# Reading a minibinder's interface with RuvC, swap by swap

The target is the crossover junction endodeoxyribonuclease RuvC from Candidatus Paceibacterota: MTTIIAIDPGYDRLGWTVVTVDQRKLQLLAYDCIITDRTHNLVQRMSAITAELTALIEQYRPDELAIETLFFARNTTTALKVSEIRGAVIATAIAHNIAVAQYNPMTIKQSVTGHGKADKRGVSKMLRLLFPEIGQVAHDDTMDAIAVAVTHALTAHQIQL

The starting minibinder has 63 residues: QPRPLTKRERFERNLRLLIGVYRERSKSLSGEEAAELERAILEVLGEPFPGEAERALEEARRQ

Predicted structure:
Amino acid sequence: MTTIIAIDPGYDRLGWTVVTVDQRKLQLLAYDCIITDRTHNLVQRMSAITAELTALIEQYRPDELAIETLFFARNTTTALKVSEIRGAVIATAIAHNIAVAQYNPMTIKQSVTGHGKADKRGVSKMLRLLFPEIGQVAHDDTMDAIAVAVTHALTAHQIQL
Amino acid sequence: QPRPLTKRERFERNLRLLIGVYRERSKSLSGEEAAELERAILEVLGEPFPGEAERALEEARRQ
């Protein structure tokens, strides 16, 4: 059995999920979104994110972390902040001897939906078909993290139903 | 590292996954609910290979 934590990194919100792969079957254990304090600076937000991530690592003891690679066309200020938070997440995983895999947004979309022209609604619909237990989520970031987890499970563990 | 999947290979993988979902879920669904599930599956897959998803769902309906 392999336990995977998957991350959709962000400055205001960080989506996460924990899944297991056992005998090529994927099980969704937990998912949520870390929401940072809007009055906090980058260092304070990193401190909160790394504390919550460490607690998740201690609770679920993941073997692997999967994270979305940044692909920015135009927003350099937000991109730099998210990049630093990604660095903190990866460093935390490495400090706990967790193997890290990274996936770009196009690979995630293609893996989940089978084609690169699907939008976020198509990705979400595929995920909800695979995991009917997913209820209402407050933030798209949680669904994005689940997409990262599915991409990693398909790529590294060749899951089946 | 394995090579990237082709468009056909990605379609066939996702079709197999979603046919599995259909077979499992349709056992506890009404006819209208099963028809809605079929429409959702077809929407997600798109039509990169016309008729193939529809034929696979028809076969799965017959079990």

Every verdict on binding comes from a computed assessment of a modelled interface, so neither structures nor outcomes are measured.

The site combines exposed backbone along the target's S111 to G114, a hydrophobic patch at M126 and L129, and a positive charge at K125. The binder meets it with two helices. Each design is compared with the baseline, meaning the best design so far.

## 1. Positions 18 and 37

Is binding up, down or flat after L to E at position 18 and L to I at position 37? Down, in the prediction. The binder's L18, in the first helix, rests on the target's M126 and L129, while its L37, in the second, only grazes L129. The new design has no reliable pose. A charge probably suits this greasy patch poorly, though either swap could be responsible.

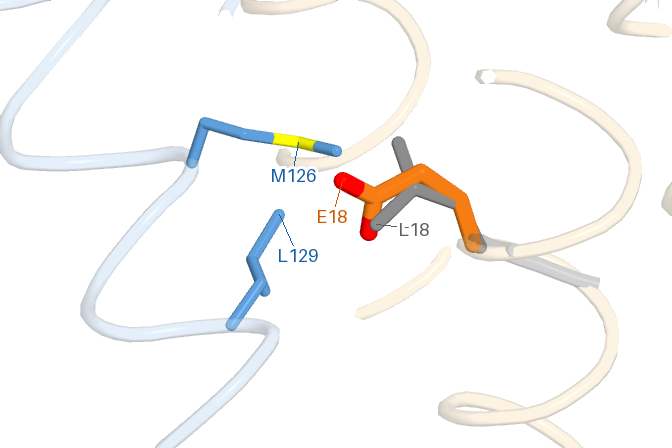
L to E at position 18, overlaid on the baseline pose, with the old side chain gray, the new one orange and target M126 and L129 blue. Only one of the repeated predictions is pictured each time, with dashes for its possible hydrogen bonds; the text counts only contacts that most of the models share.

## 2. Positions 10 and 13

Do R to E at position 10 and R to Y at position 13 strengthen binding? No, predicted binding roughly matches the baseline. These first-helix arginines hydrogen bond to the target's backbone, R10 at G114 and R13 at S111. Neither looks essential, but the replacements cannot be placed with confidence, so the contacts leave the tie unexplained.

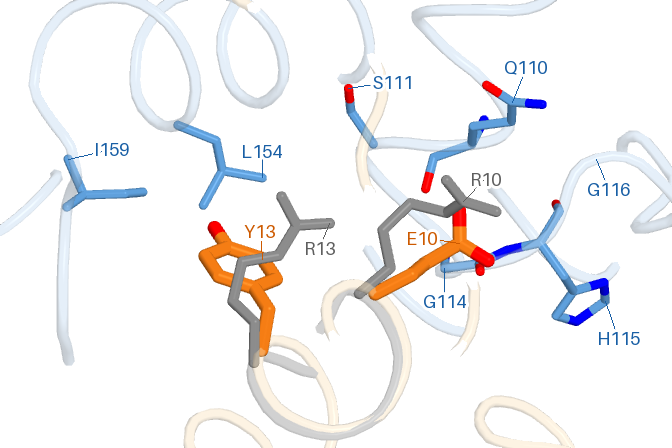
R to E at position 10 and R to Y at position 13, overlaid on the baseline pose near target Q110, S111, G114 and L154.

## 3. Positions 13 and 44

Is pairing R to I at position 13 with V to M at position 44 beneficial, detrimental or neutral? Detrimental, as modelled. The binder's V44 sits against the target's K125, M126 and L129. A longer methionine might crowd that spot, and isoleucine cannot make arginine's side-chain hydrogen bonds. Without a dependable pose, both explanations are guesses.

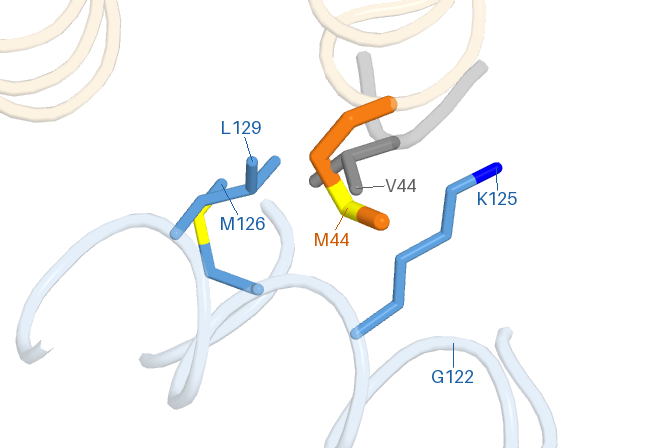
V to M at position 44, beside target G122, K125, M126 and L129.

## 4. Positions 10 and 45

R to D at position 10 with L to Q at position 45: gain, loss or wash? A predicted wash. The binder's D10 hydrogen bonds to the target's Q110, replacing arginine's bond to G114. Binder position 45 goes from brushing the target's H115 to making a backbone hydrogen bond with it. The polar contacts rearrange without clear benefit, so the baseline stays.

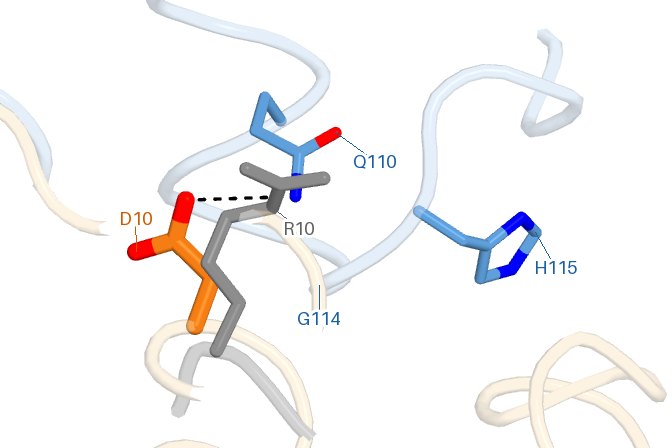
R to D at position 10, beside target Q110, G114 and H115.

## 5. Positions 20 and 25

Which way does binding move after G to F at position 20 and R to K at position 25? The prediction goes down. In the baseline, the binder's G20 skims the target's L161, and its R25 leans on the target's P132. A bulky ring may not fit, or lysine may lack the reach, but no trustworthy pose settles the matter.

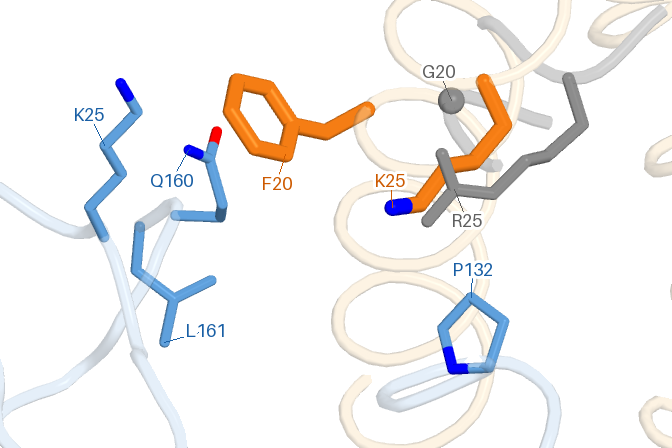
G to F at position 20 and R to K at position 25, near target P132, Q160 and L161.

## 6. Position 18

Does L to R at position 18 improve on the baseline? No, computed binding weakens. The leucine covering the target's M126 and L129 is gone, and the pose becomes uncertain. This swap stands alone, and together with design 1 it suggests that the patch prefers a hydrophobic partner to either charge.

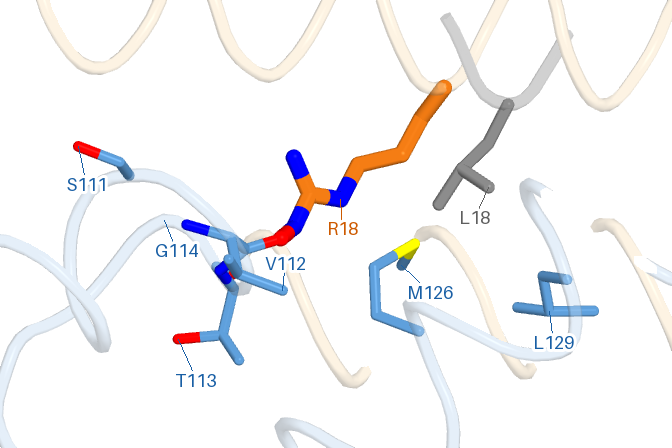
L to R at position 18, near target T113, M126 and L129.

## 7. Position 14

Would you call N to Q at position 14 beneficial, detrimental or neutral? Neutral, by the prediction. The binder's N14, in the first helix, hydrogen bonds to the backbone of the target's V112 and T113 and touches M126. Glutamine keeps the amide on a longer arm, which may explain the tie, although its placement is unresolved.

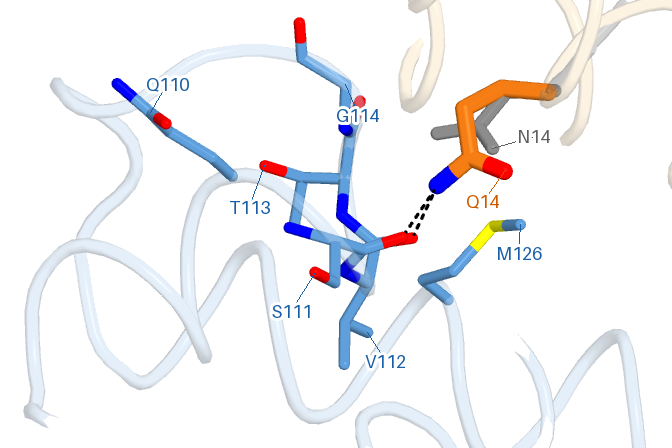
N to Q at position 14, beside target V112, T113 and M126.

## 8. Positions 41 and 43

Gain, loss or wash for I to R at position 41 plus E to Q at position 43? A computed loss. On the binder's second helix, E43 forms a salt bridge with the target's K125, and I41 lightly touches the target's L129. Removing an acid and adding a base near that lysine plausibly hurts, but there is no firm pose to check.

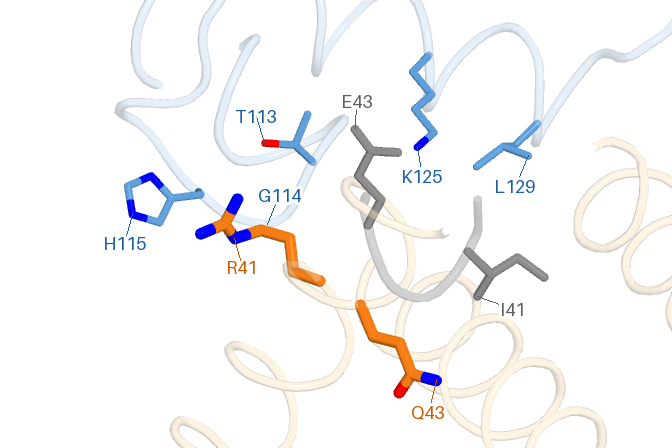
I to R at position 41 and E to Q at position 43, near target H115, K125 and L129.

## 9. Positions 10 and 18

Is binding up, down or flat with R to Y at position 10 and L to I at position 18? Flat, as modelled. The binder's Y10 lies along the target's Q110, S111 and G114 without arginine's hydrogen bond. Its I18 keeps leucine's contacts with the target's M126 and L129, consistent with hydrophobic character being what matters there. Neither swap is kept.

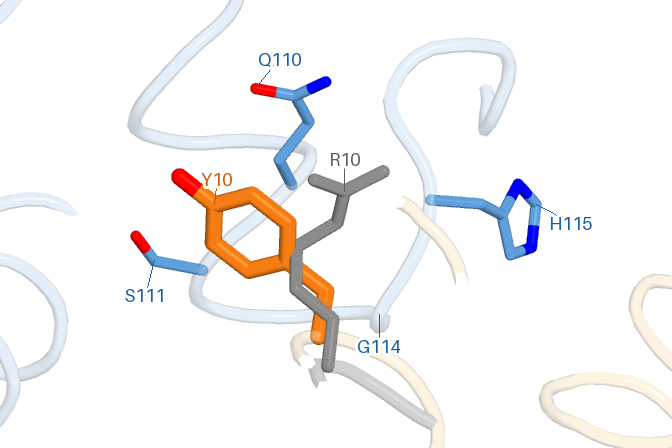
R to Y at position 10, beside target Q110, S111 and G114.

## 10. Positions 14 and 25

Do N to Y at position 14 and R to Y at position 25 give stronger binding? No, it is predicted to weaken. The binder's N14 nestles against target backbone, where tyrosine may be too large. Changing its R25 could also disturb the contact with the target's P132. No convincing pose emerges to separate these possibilities.

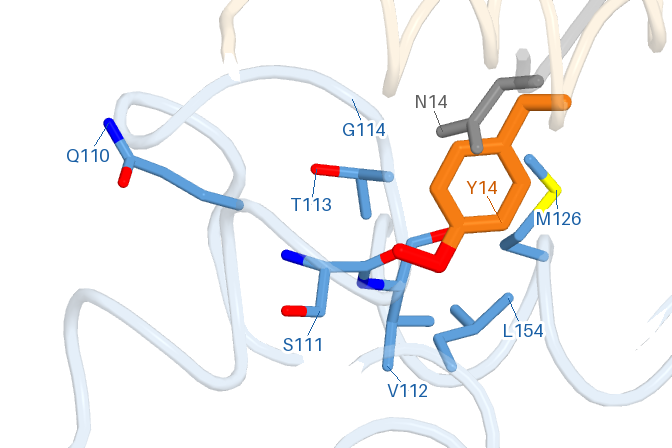
N to Y at position 14, near target V112, T113, G114 and M126.

## 11. Positions 17 and 43

Are L to E at position 17 and E to V at position 43 together helpful, harmful or neutral? Harmful, in the prediction. The first puts a charge where the binder's leucine meets the target's Q160 and L161. The second removes the acid paired with the target's K125. Either could be costly, and the new pose is uncertain.

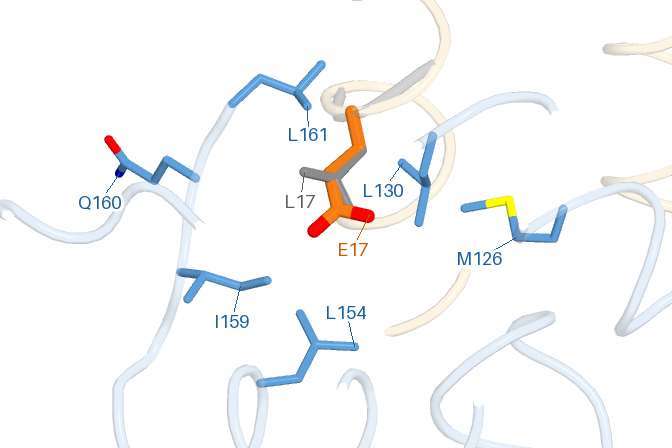
L to E at position 17, overlaid on the baseline pose near target L130, I159, Q160 and L161.

## 12. Position 14

N to T at position 14: gain, loss or wash? A large predicted gain, and this design becomes the baseline. The binder's T14 trades asparagine's hydrogen bonds for one to the backbone of the target's S111, and fits against T113, G114 and M126. Threonine's compact pairing of hydroxyl and methyl seems suited to a spot where backbone meets hydrophobic surface.

Elsewhere, the binder's R13 gives up its own bond to S111, and its N-terminal Q1 settles onto the target's A101 and Q102, so the benefit may not be purely local.

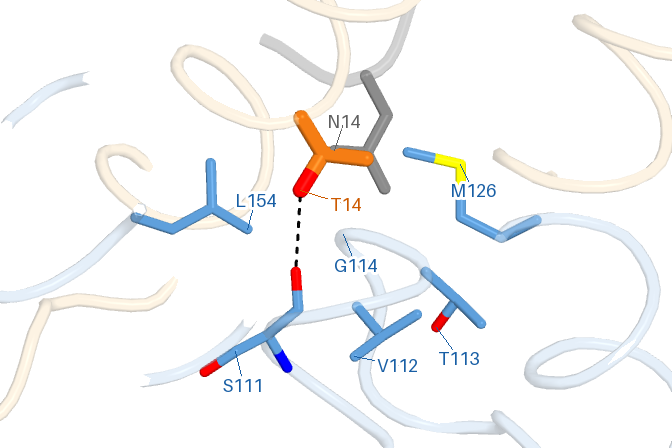
N to T at position 14, beside target S111, T113, G114 and M126.

## 13. Positions 1 and 25

Does binding rise, fall or hold after Q to K at position 1 and R to K at position 25? It falls sharply in the prediction. In the new baseline, the binder's Q1 and R25 hydrogen bond to target backbone at Q102 and L129 respectively. Lysine may reproduce neither geometry, but the design has no reliable pose and the blame cannot be divided.

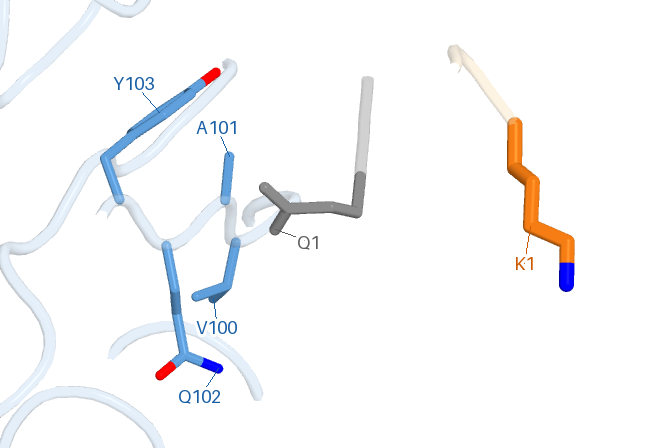
Q to K at position 1, overlaid on the baseline pose near target A101, Q102 and Y103.

## 14. Position 1

Does Q to M at position 1 beat the baseline? No, modelled binding is far weaker. Methionine is similar in size but lacks the amide, and it finds no lasting contact where glutamine holds the target's A101 and Q102. The binder's P2 also leaves the target's H152 and A156, and its L5 leaves T155. Glutamine appears to pin down the whole N-terminal loop.

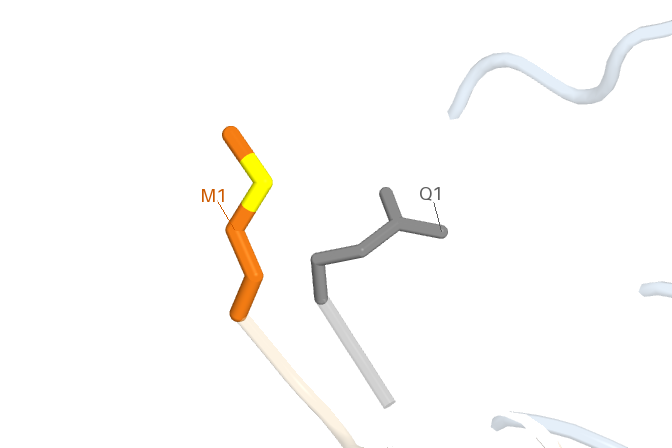
Q to M at position 1, with the old binder overlaid on the new pose and no target residue close enough to draw.

## 15. Position 11

Is F to L at position 11 beneficial, detrimental or neutral? Strongly detrimental, as computed. The binder's F11 makes only glancing contact with the target's G114, and the new design cannot be placed securely. The contacts do not explain so large a drop; perhaps the ring supports the binder's own fold.

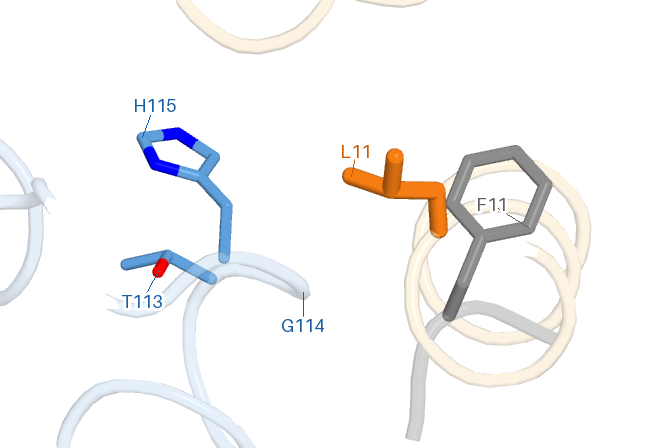
F to L at position 11, near target T113, G114 and H115.

## 16. Position 2

Is P to K at position 2 a gain, a loss or a wash? A large predicted loss. The binder's P2 tucks against the target's H152, T155 and A156, whereas the lysine design has no clear pose. A small, rigid proline probably holds the loop on this surface better than a flexible, charged side chain can.

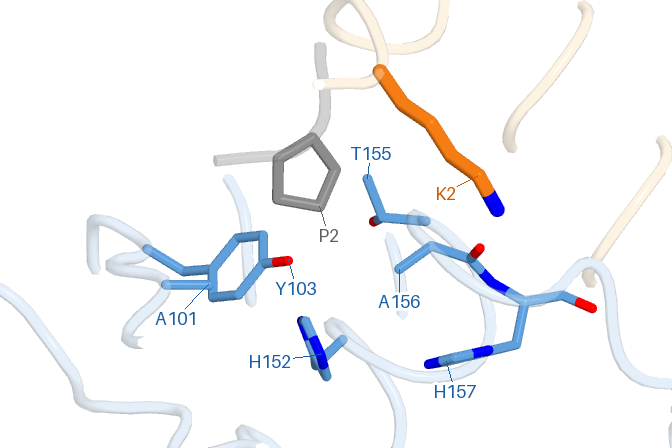
P to K at position 2, overlaid on the baseline pose near target H152, T155 and A156.

## 17. Positions 40 and 48

Up, down or flat after A to D at position 40 and P to A at position 48? Predicted binding is up, and both swaps join the baseline. The binder's A40 scarcely reaches the target's K125 and L129, but D40 forms a salt bridge with the first and rests on the second. The binder's E43 also regains close packing against K125, while A48, in a loop, keeps little of proline's contact with the target's H115. The added charge pair is a plausible cause, though neither swap is tested alone.

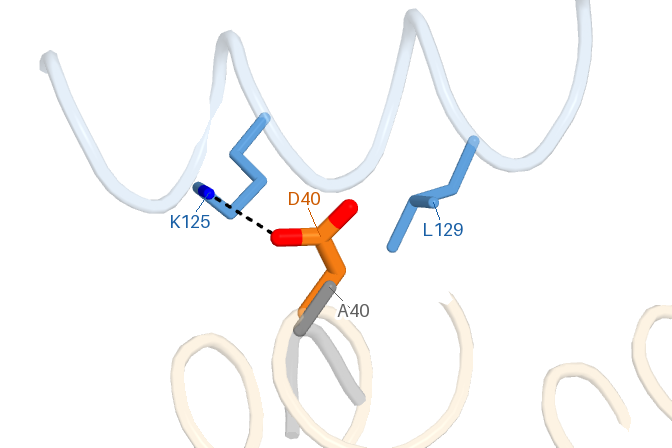
A to D at position 40, beside target K125 and L129.

## 18. Position 17

Does L to W at position 17 bring stronger binding? No, binding is expected to weaken. The binder's L17 fits among the target's L130, I159, Q160 and L161. Tryptophan meets M126, L154 and L161, the pose shifts, and the binder's Q1 loses its hold on the target's A101 and Q102. The larger ring seems to win some contacts at the cost of a distant anchor.

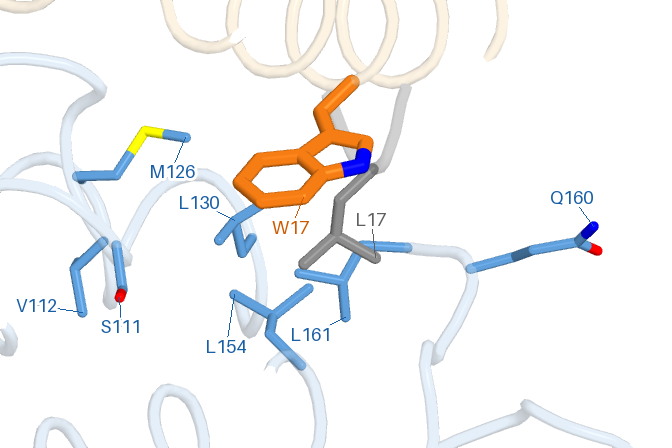
L to W at position 17, among target M126, L130, L154 and L161.

## What this target wants

The best design is design 17, with N to T at position 14, A to D at position 40 and P to A at position 48. Its predicted binding is far better than the starting design's, and its interface is modelled with confidence.

Its sequence is: QPRPLTKRERFERTLRLLIGVYRERSKSLSGEEAAELERDILEVLGEAFPGEAERALEEARRQ

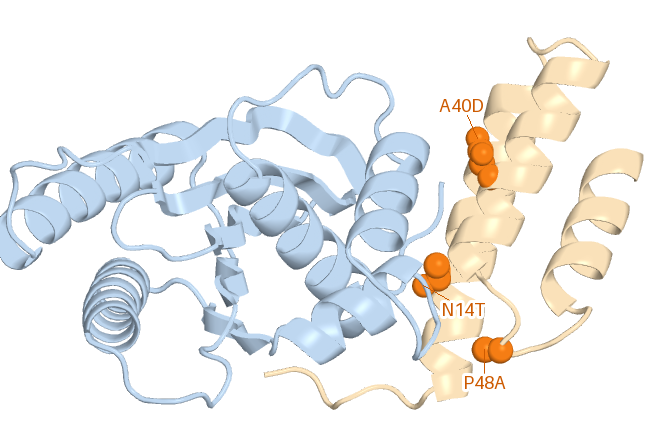
The whole final complex, with the target pale blue, the binder pale orange and the side chains that differ from the start as orange spheres.

On the binder's first helix, the predictions favor a compact threonine at position 14 against target backbone, and medium-sized hydrophobic side chains at 17 and 18 over the target's M126, L129, L130 and L161. On the second, they favor acids at 40 and 43 around the target's K125, with valine at 44, although that evidence comes from paired swaps. At the binder's N terminus, they favor a hydrogen-bonding glutamine followed by proline.

Binder position 10 appears tolerant, while F11 and, less certainly, R25 are best kept. The predictions argue against charge at 18, a bulky ring at 17 and possibly at 14, and swaps that loosen the N-terminal loop from the target.